Nanobody substitutions at the interface with a DUF2867 protein

The target was a DUF2867 domain-containing protein from Betaproteobacteria.

Target sequence: MLVERTVFLSCSPQKCFAEVQTPRLLLHIARPLVRFAPIEPKVLPERWEQKEYLVSVRIFGLLPMGRQWVNISGRDRSNEFGRFYVELRDNGRGTLMSKRDHLITIQASGQGCSYSDRVEVRAGLLTPLVWAFAWFFYRHRQRRWEHLVANGFAYGQP

Starting nanobody, numbered sequentially along the chain: EVQLVESGGGLVQAGGSLRLFCAASGFSVGIYSISWLRQAPGKRREWVALIRYDGTTKYADSVKDRFTISRDNAKNTVSLQMNSLKPEDTAIYFCARGKFGGYAESEEDAEYWGQGTQVTVSS

Modelled complex:
Amino acid sequence: MLVERTVFLSCSPQKCFAEVQTPRLLLHIARPLVRFAPIEPKVLPERWEQKEYLVSVRIFGLLPMGRQWVNISGRDRSNEFGRFYVELRDNGRGTLMSKRDHLITIQASGQGCSYSDRVEVRAGLLTPLVWAFAWFFYRHRQRRWEHLVANGFAYGQP
Amino acid sequence: EVQLVESGGGLVQAGGSLRLFCAASGFSVGIYSISWLRQAPGKRREWVALIRYDGTTKYADSVKDRFTISRDNAKNTVSLQMNSLKPEDTAIYFCARGKFGGYAESEEDAEYWGQGTQVTVSS
């Protein structure tokens, strides 16, 4: 099942691209709804590398939702579109999901950028429930993105 | 096709200045980390300076405060302003591009190189 949502961010596409490549951003925009903790490696890097990361997942920091692999890759499509246009893909799986394929698209738009989340999830018989949570979660993430951009990337604020 | 073409090299006296240019084609310099490296005769290629896609810069200690890397997104070029040049700065200077999404720290992150431009500093 598919979740897709696009938001305008009032920051440069280069800034958006730099921030989205950090675990810091992931942890910030997921809070307080979802909390990730590193399992392997035991410490997340300052910036994602092209390798797999195993994290534990908790809803509201309390309800364990198992483990997930994070597998990040990217593609520059700017030449195809004649403007800043990049894709970041996080395709993985976990305890509850046989497939989580997350495509982030960042493109130049007006005085800022257009940020899009496209997520395909499969969880067997649980797929509709996981999809409903994902629908809400990616809306939450994008609201936190907007707030972060509006406050000048002040990660210290809740 | 990804290409990097260096220019602006030449002969200069010690204490002089020179500005190198790296013209990029087949990609936008605003999306990648771009580095300058140099290779003196009989020596290994060494890293000199870099500029990341977010505009942050880093310099080797041997050139810090003398060299300035900058980027022009409209011209799709990266330049290296070299001041207070010393005979030790004599080398072939290369422009290099890092991998997509990479946050470069050194030359080990580079995927593509230009052919280089000769800089000769006479005493």

All structures and binding outcomes described here were computed, and none was measured.

The first variant carried F100P in the binder's CDR3, where the phenylalanine lay against target F17, G74, R75, D76 and V86. The substitution was predicted to destabilize the complex, so the starting design remained the parent sequence, the one on which further variants were built. The variant could not be placed reliably on the target. Proline probably could not fill the space of the aromatic ring, and it may also have constrained the loop backbone.

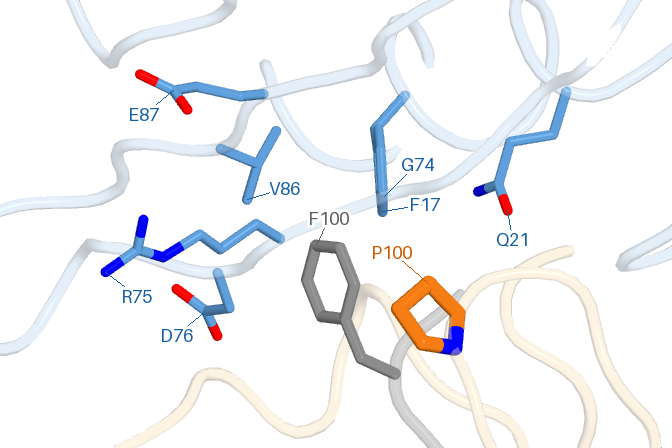
F100P near target F17, G74, D76 and V86, with the old side chain in gray, the new one in orange and target residues in blue. These views use one predicted model apiece and draw its polar contacts as dashes; the text counts only contacts that most of the models share.

I31Y+Y53E changed two binder loops at once. In CDR1, I31 rested on target D76 and F84, while in CDR2, Y53 covered the target's helical F17 and A18 and hydrogen-bonded to Q21. The pair was predicted to destabilize the complex and was dropped. No dependable binding geometry emerged. Extra bulk at 31 or a charge beside nonpolar residues at 53 could have been responsible.

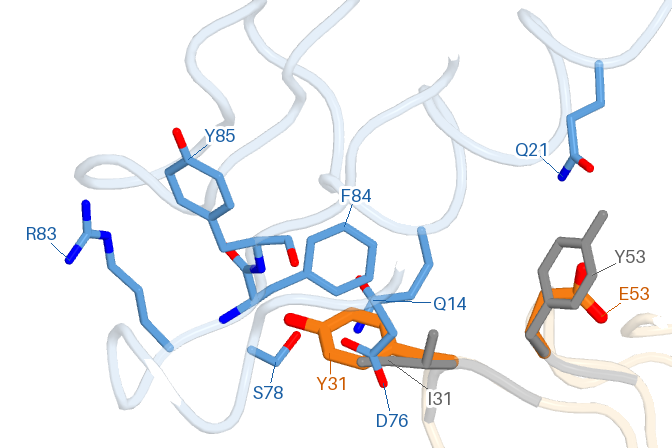
I31Y+Y53E laid onto the parent's pose, with target Q21, D76 and F84.

I31Y was then made alone, again replacing the isoleucine that touched target D76 and F84. By itself it was predicted to destabilize the complex, and the parent sequence was retained. The tyrosine's contacts were uncertain, but its long, flat side chain plausibly fitted poorly in a site suited to a compact, branched one.

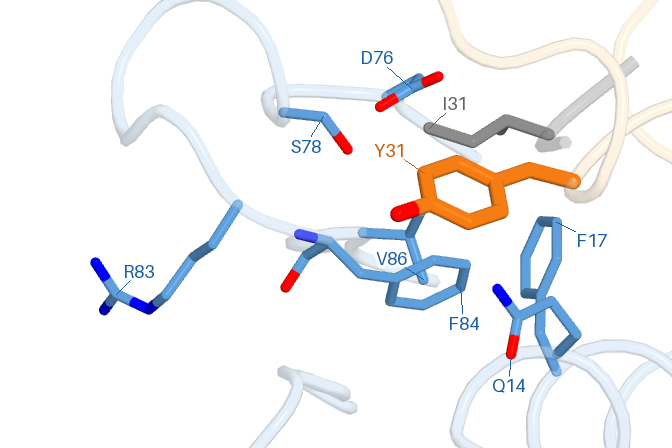
I31Y beside target F17, D76, F84 and V86.

F100L put leucine in place of the binder ring that spanned target F17, V86 and the strand from G74 to D76. The prediction was a destabilized complex, and the substitution was set aside. The model gave no trustworthy placement. Since leucine is also nonpolar, hydrophobicity alone seemed insufficient here, and the breadth of the ring probably mattered.

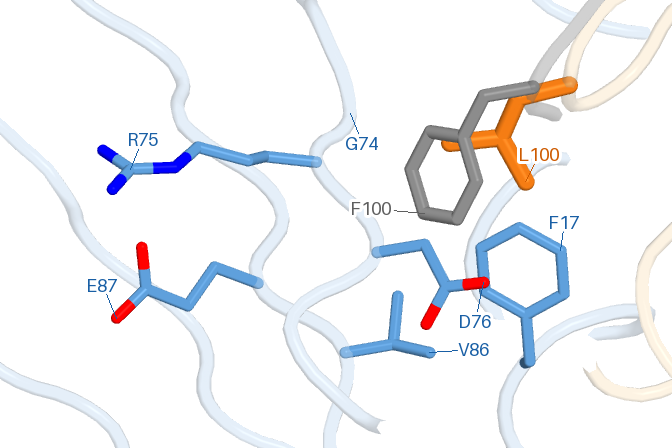
F100L with target F17, G74, R75, D76 and V86.

In G30N+Y53L, the binder's G30 had only grazed target Q14, whereas Y53 had engaged target F17, A18 and Q21. Together the substitutions were predicted to destabilize the complex, and neither was kept. The new contacts could not be assigned. Leucine lacks tyrosine's ring and hydroxyl, and asparagine adds bulk where there was none, so either could have contributed.

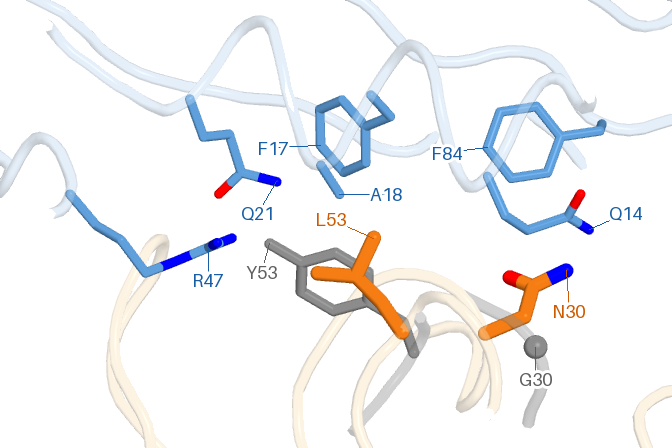
G30N+Y53L near target Q14, F17, A18 and Q21.

F27L+G101R altered binder F27, which brushed target N79, and binder G101, which made only glancing contact with target F17 and Q21. This variant was predicted to stabilize the complex and became the parent sequence. R101 lay against target Q21 and I72, forming hydrogen bonds to Q21 and the backbone of I72. L27 had no persistent partner, and packing was lost between binder I31 and target D76 and between binder Y103 and target R47. Arginine's reach and hydrogen-bond donors offered a likely explanation, although this variant could not separate the two substitutions.

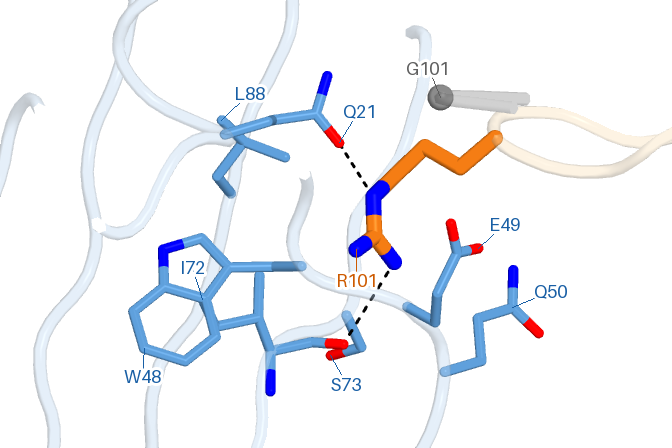
G101R among target Q21, W48, E49 and I72.

Y103R replaced a CDR3 tyrosine that, in the new parent, just skimmed target E49. It was predicted to leave the stability of the complex about unchanged and was not adopted. R103 made no lasting contact with the target. A nearby acidic residue apparently did not guarantee a salt bridge, perhaps because both side chains could remain in water.

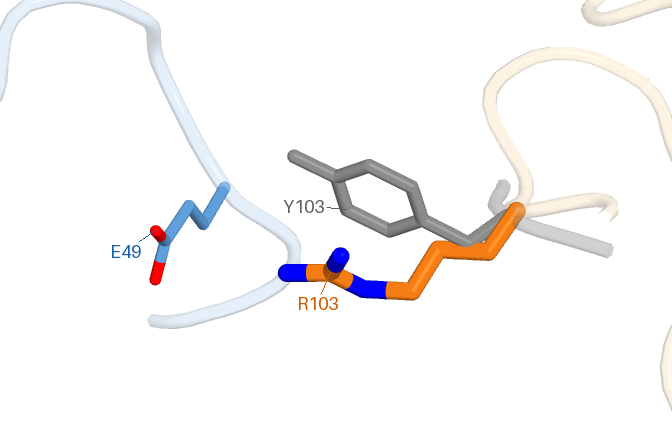
Y103R alongside target E49.

R101G removed the binder side chain that bonded to target Q21 and the I72 backbone, while leaving L27 in place. It was predicted to destabilize the complex strongly, so R101 stayed. With glycine there, no convincing bound arrangement was found. Because this variant amounted to F27L alone on the starting design, it pointed to arginine as the source of the pair's predicted gain.

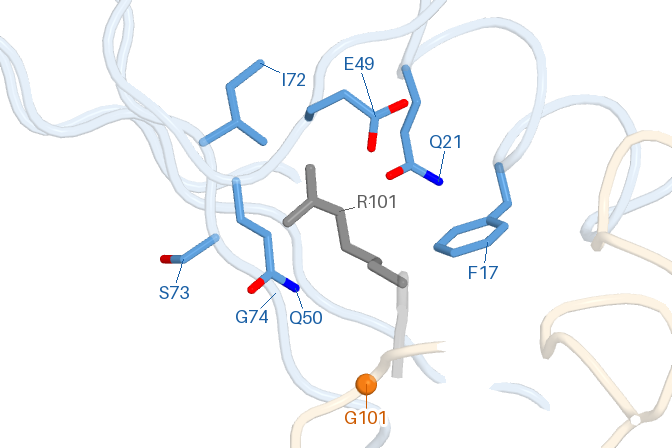
R101G laid onto the parent's pose, with target F17, Q21 and I72.

Y53N exchanged the CDR2 tyrosine, which in this parent leaned on target F17, A18 and Q21, for a small polar residue. A large destabilization of the complex was predicted, and the parent sequence stood. The variant's position on the target was unresolved. Asparagine can form hydrogen bonds, but it was probably too short to cover the same face of the helix.

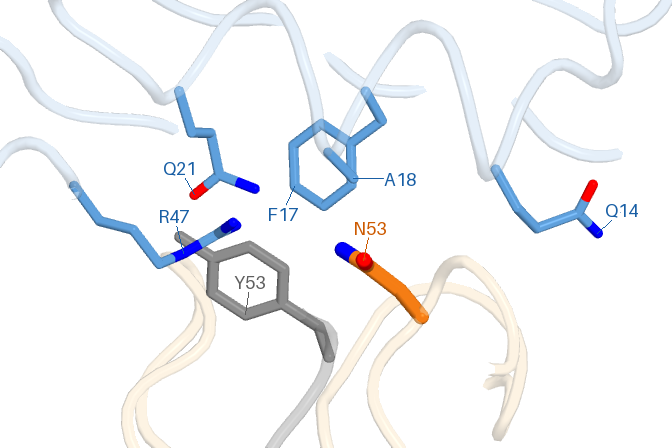
Y53N next to target F17, A18 and Q21.

G30A added a methyl group to the CDR1 glycine that lightly touched target Q14. This substitution was predicted to destabilize the complex and was discarded. A30 did settle against Q14, so the contacts did not explain the result. Glycine may have allowed a backbone shape that other residues adopt less easily, a cost that added contact need not repay.

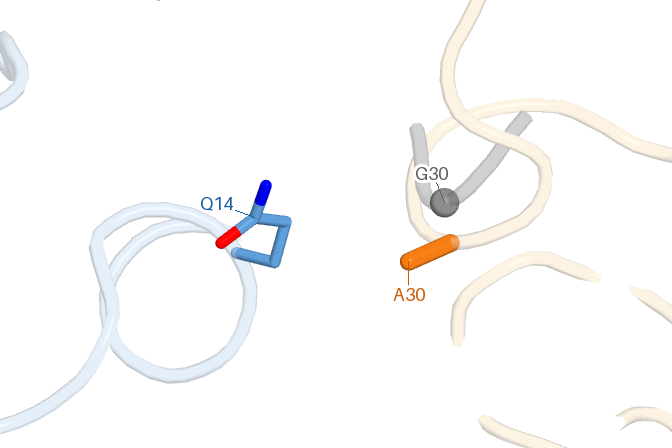
G30A beside target Q14.

I31L+F100D changed binder I31, then resting on target F17 and F84, and binder F100, which lay over target F17, G74, R75, D76 and V86. The combination was predicted to destabilize the complex severely and went no further. No reliable contacts could be read from it. Aspartate would have removed the ring and brought a negative charge near target D76, while leucine would have shifted the branching at 31. Their separate costs were unknown.

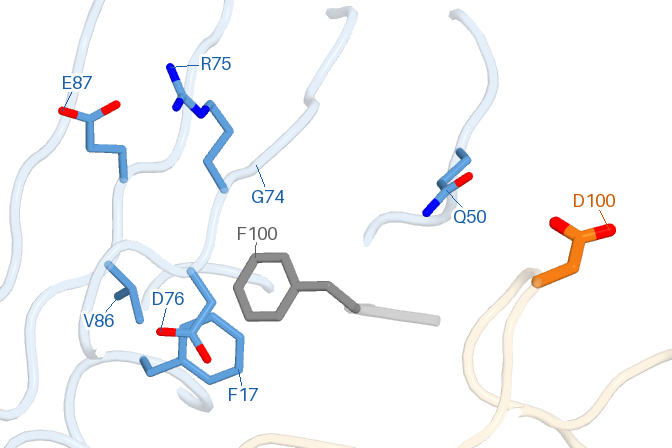
F100D from the double variant, laid onto the parent's pose, with target F17, R75, D76 and V86.

Y53F removed only the hydroxyl from the binder tyrosine lying on target F17, A18 and Q21. The complex was predicted to be strongly destabilized, and tyrosine was kept. The model could not settle on a binding mode. The hydroxyl seemed important, possibly for a polar interaction with Q21. However, the hydrogen bond seen in the starting design was not evident in this parent, so the contacts did not fully account for the loss.

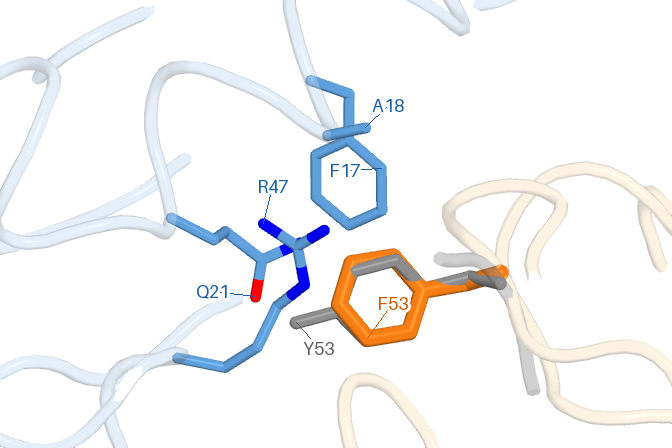
Y53F with target F17, A18, Q21 and R47.

R101E reversed the charge of the CDR3 residue that both touched and hydrogen-bonded to target Q21 and I72. It was predicted to destabilize the complex greatly, leaving the parent sequence as it was. Glutamate's placement was uncertain. It is shorter than arginine and cannot donate a hydrogen bond to a backbone carbonyl, and nearby target E49 may have repelled it. As with glycine, losing arginine's reach and donors was the simplest interpretation.

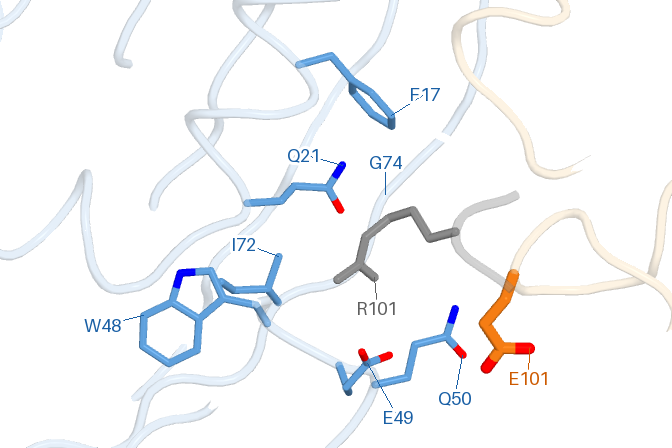
R101E laid onto the parent's pose, with target Q21, E49 and I72.

L27F restored the starting residue at a CDR1 position where leucine had no consistent contact with the target. The substitution was predicted to stabilize the complex and entered the parent sequence, which now differed from the start only by G101R. F27 had no consistent contact either, so direct interactions did not explain the gain. The ring may have supported the shape of CDR1 from within the nanobody.

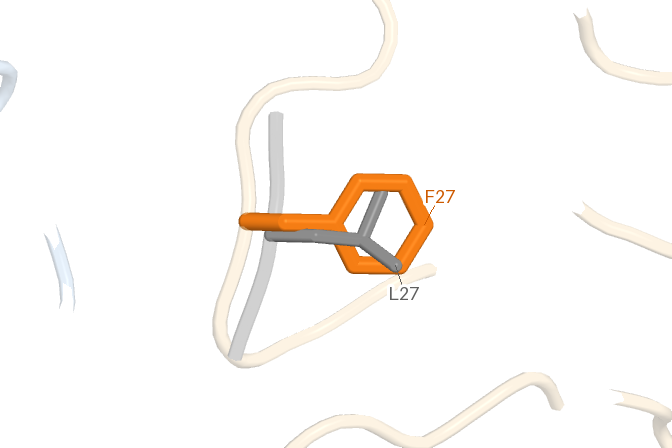
L27F, with no target residue close enough to be drawn.

S28L replaced a CDR1 serine that hydrogen-bonded to target Q14 and touched target F84. Leucine was predicted to stabilize the complex, and this variant became the parent sequence. L28 lay against F84 without the bond to Q14. Elsewhere, binder I31 gained contact with target V86, and binder R101 added a hydrogen bond to the backbone of target W48. A larger nonpolar surface against F84 probably outweighed the lost polar contact, and the binder may also have seated itself a little differently.

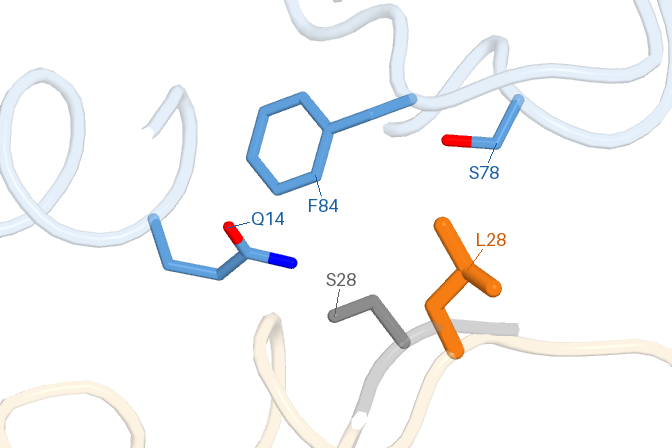
S28L near target Q14, S78 and F84.

I31M changed the binder isoleucine that now sat among target F17, D76, F84 and V86. The prediction was a sharply destabilized complex, so I31 was retained. No credible bound structure was obtained. Methionine is nonpolar but longer and more flexible, and together with I31Y this result suggested that the site depended on isoleucine's compact shape.

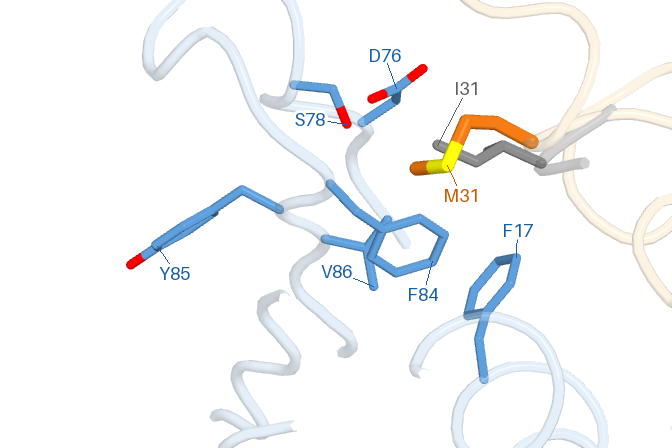
I31M among target F17, D76, F84 and V86.

The best design overall carried S28L+G101R relative to the start. It was predicted to form a far more stable complex than the starting nanobody, with moderate confidence in the modelled interface.

Final sequence: EVQLVESGGGLVQAGGSLRLFCAASGFLVGIYSISWLRQAPGKRREWVALIRYDGTTKYADSVKDRFTISRDNAKNTVSLQMNSLKPEDTAIYFCARGKFRGYAESEEDAEYWGQGTQVTVSS

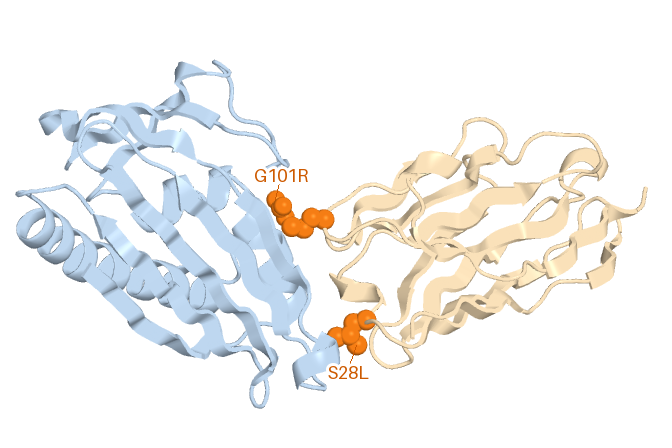
The whole final complex, with the target in pale blue, the binder in pale orange and the side chains introduced by S28L+G101R as orange spheres.

Against this target, the predictions favored a closely fitted nonpolar core around target F17, F84 and V86. On the binder, that meant phenylalanine at 100 lying across the G74 to D76 strand, compact isoleucine at 31, and leucine at 28 against F84. They also favored tyrosine at 53, with both ring and hydroxyl, on the target helix bearing F17, A18 and Q21, and arginine at 101, long enough to hydrogen-bond to target Q21 and the backbones of W48 and I72.

Polar contacts that were never varied completed the modelled interface. The binder's G26 backbone bonded to target N79, binder Y32 bonded to target D76, and binder D54 formed a salt bridge with target R47, although the like charge of binder R52 also lay close to R47. Phenylalanine at 27 and glycine at 30 were preferred despite little direct contact, possibly for loop shape. The predictions argued against removing the ring at 100, placing longer side chains at 31, replacing tyrosine at 53 even with phenylalanine, and putting glycine or an acidic residue at 101.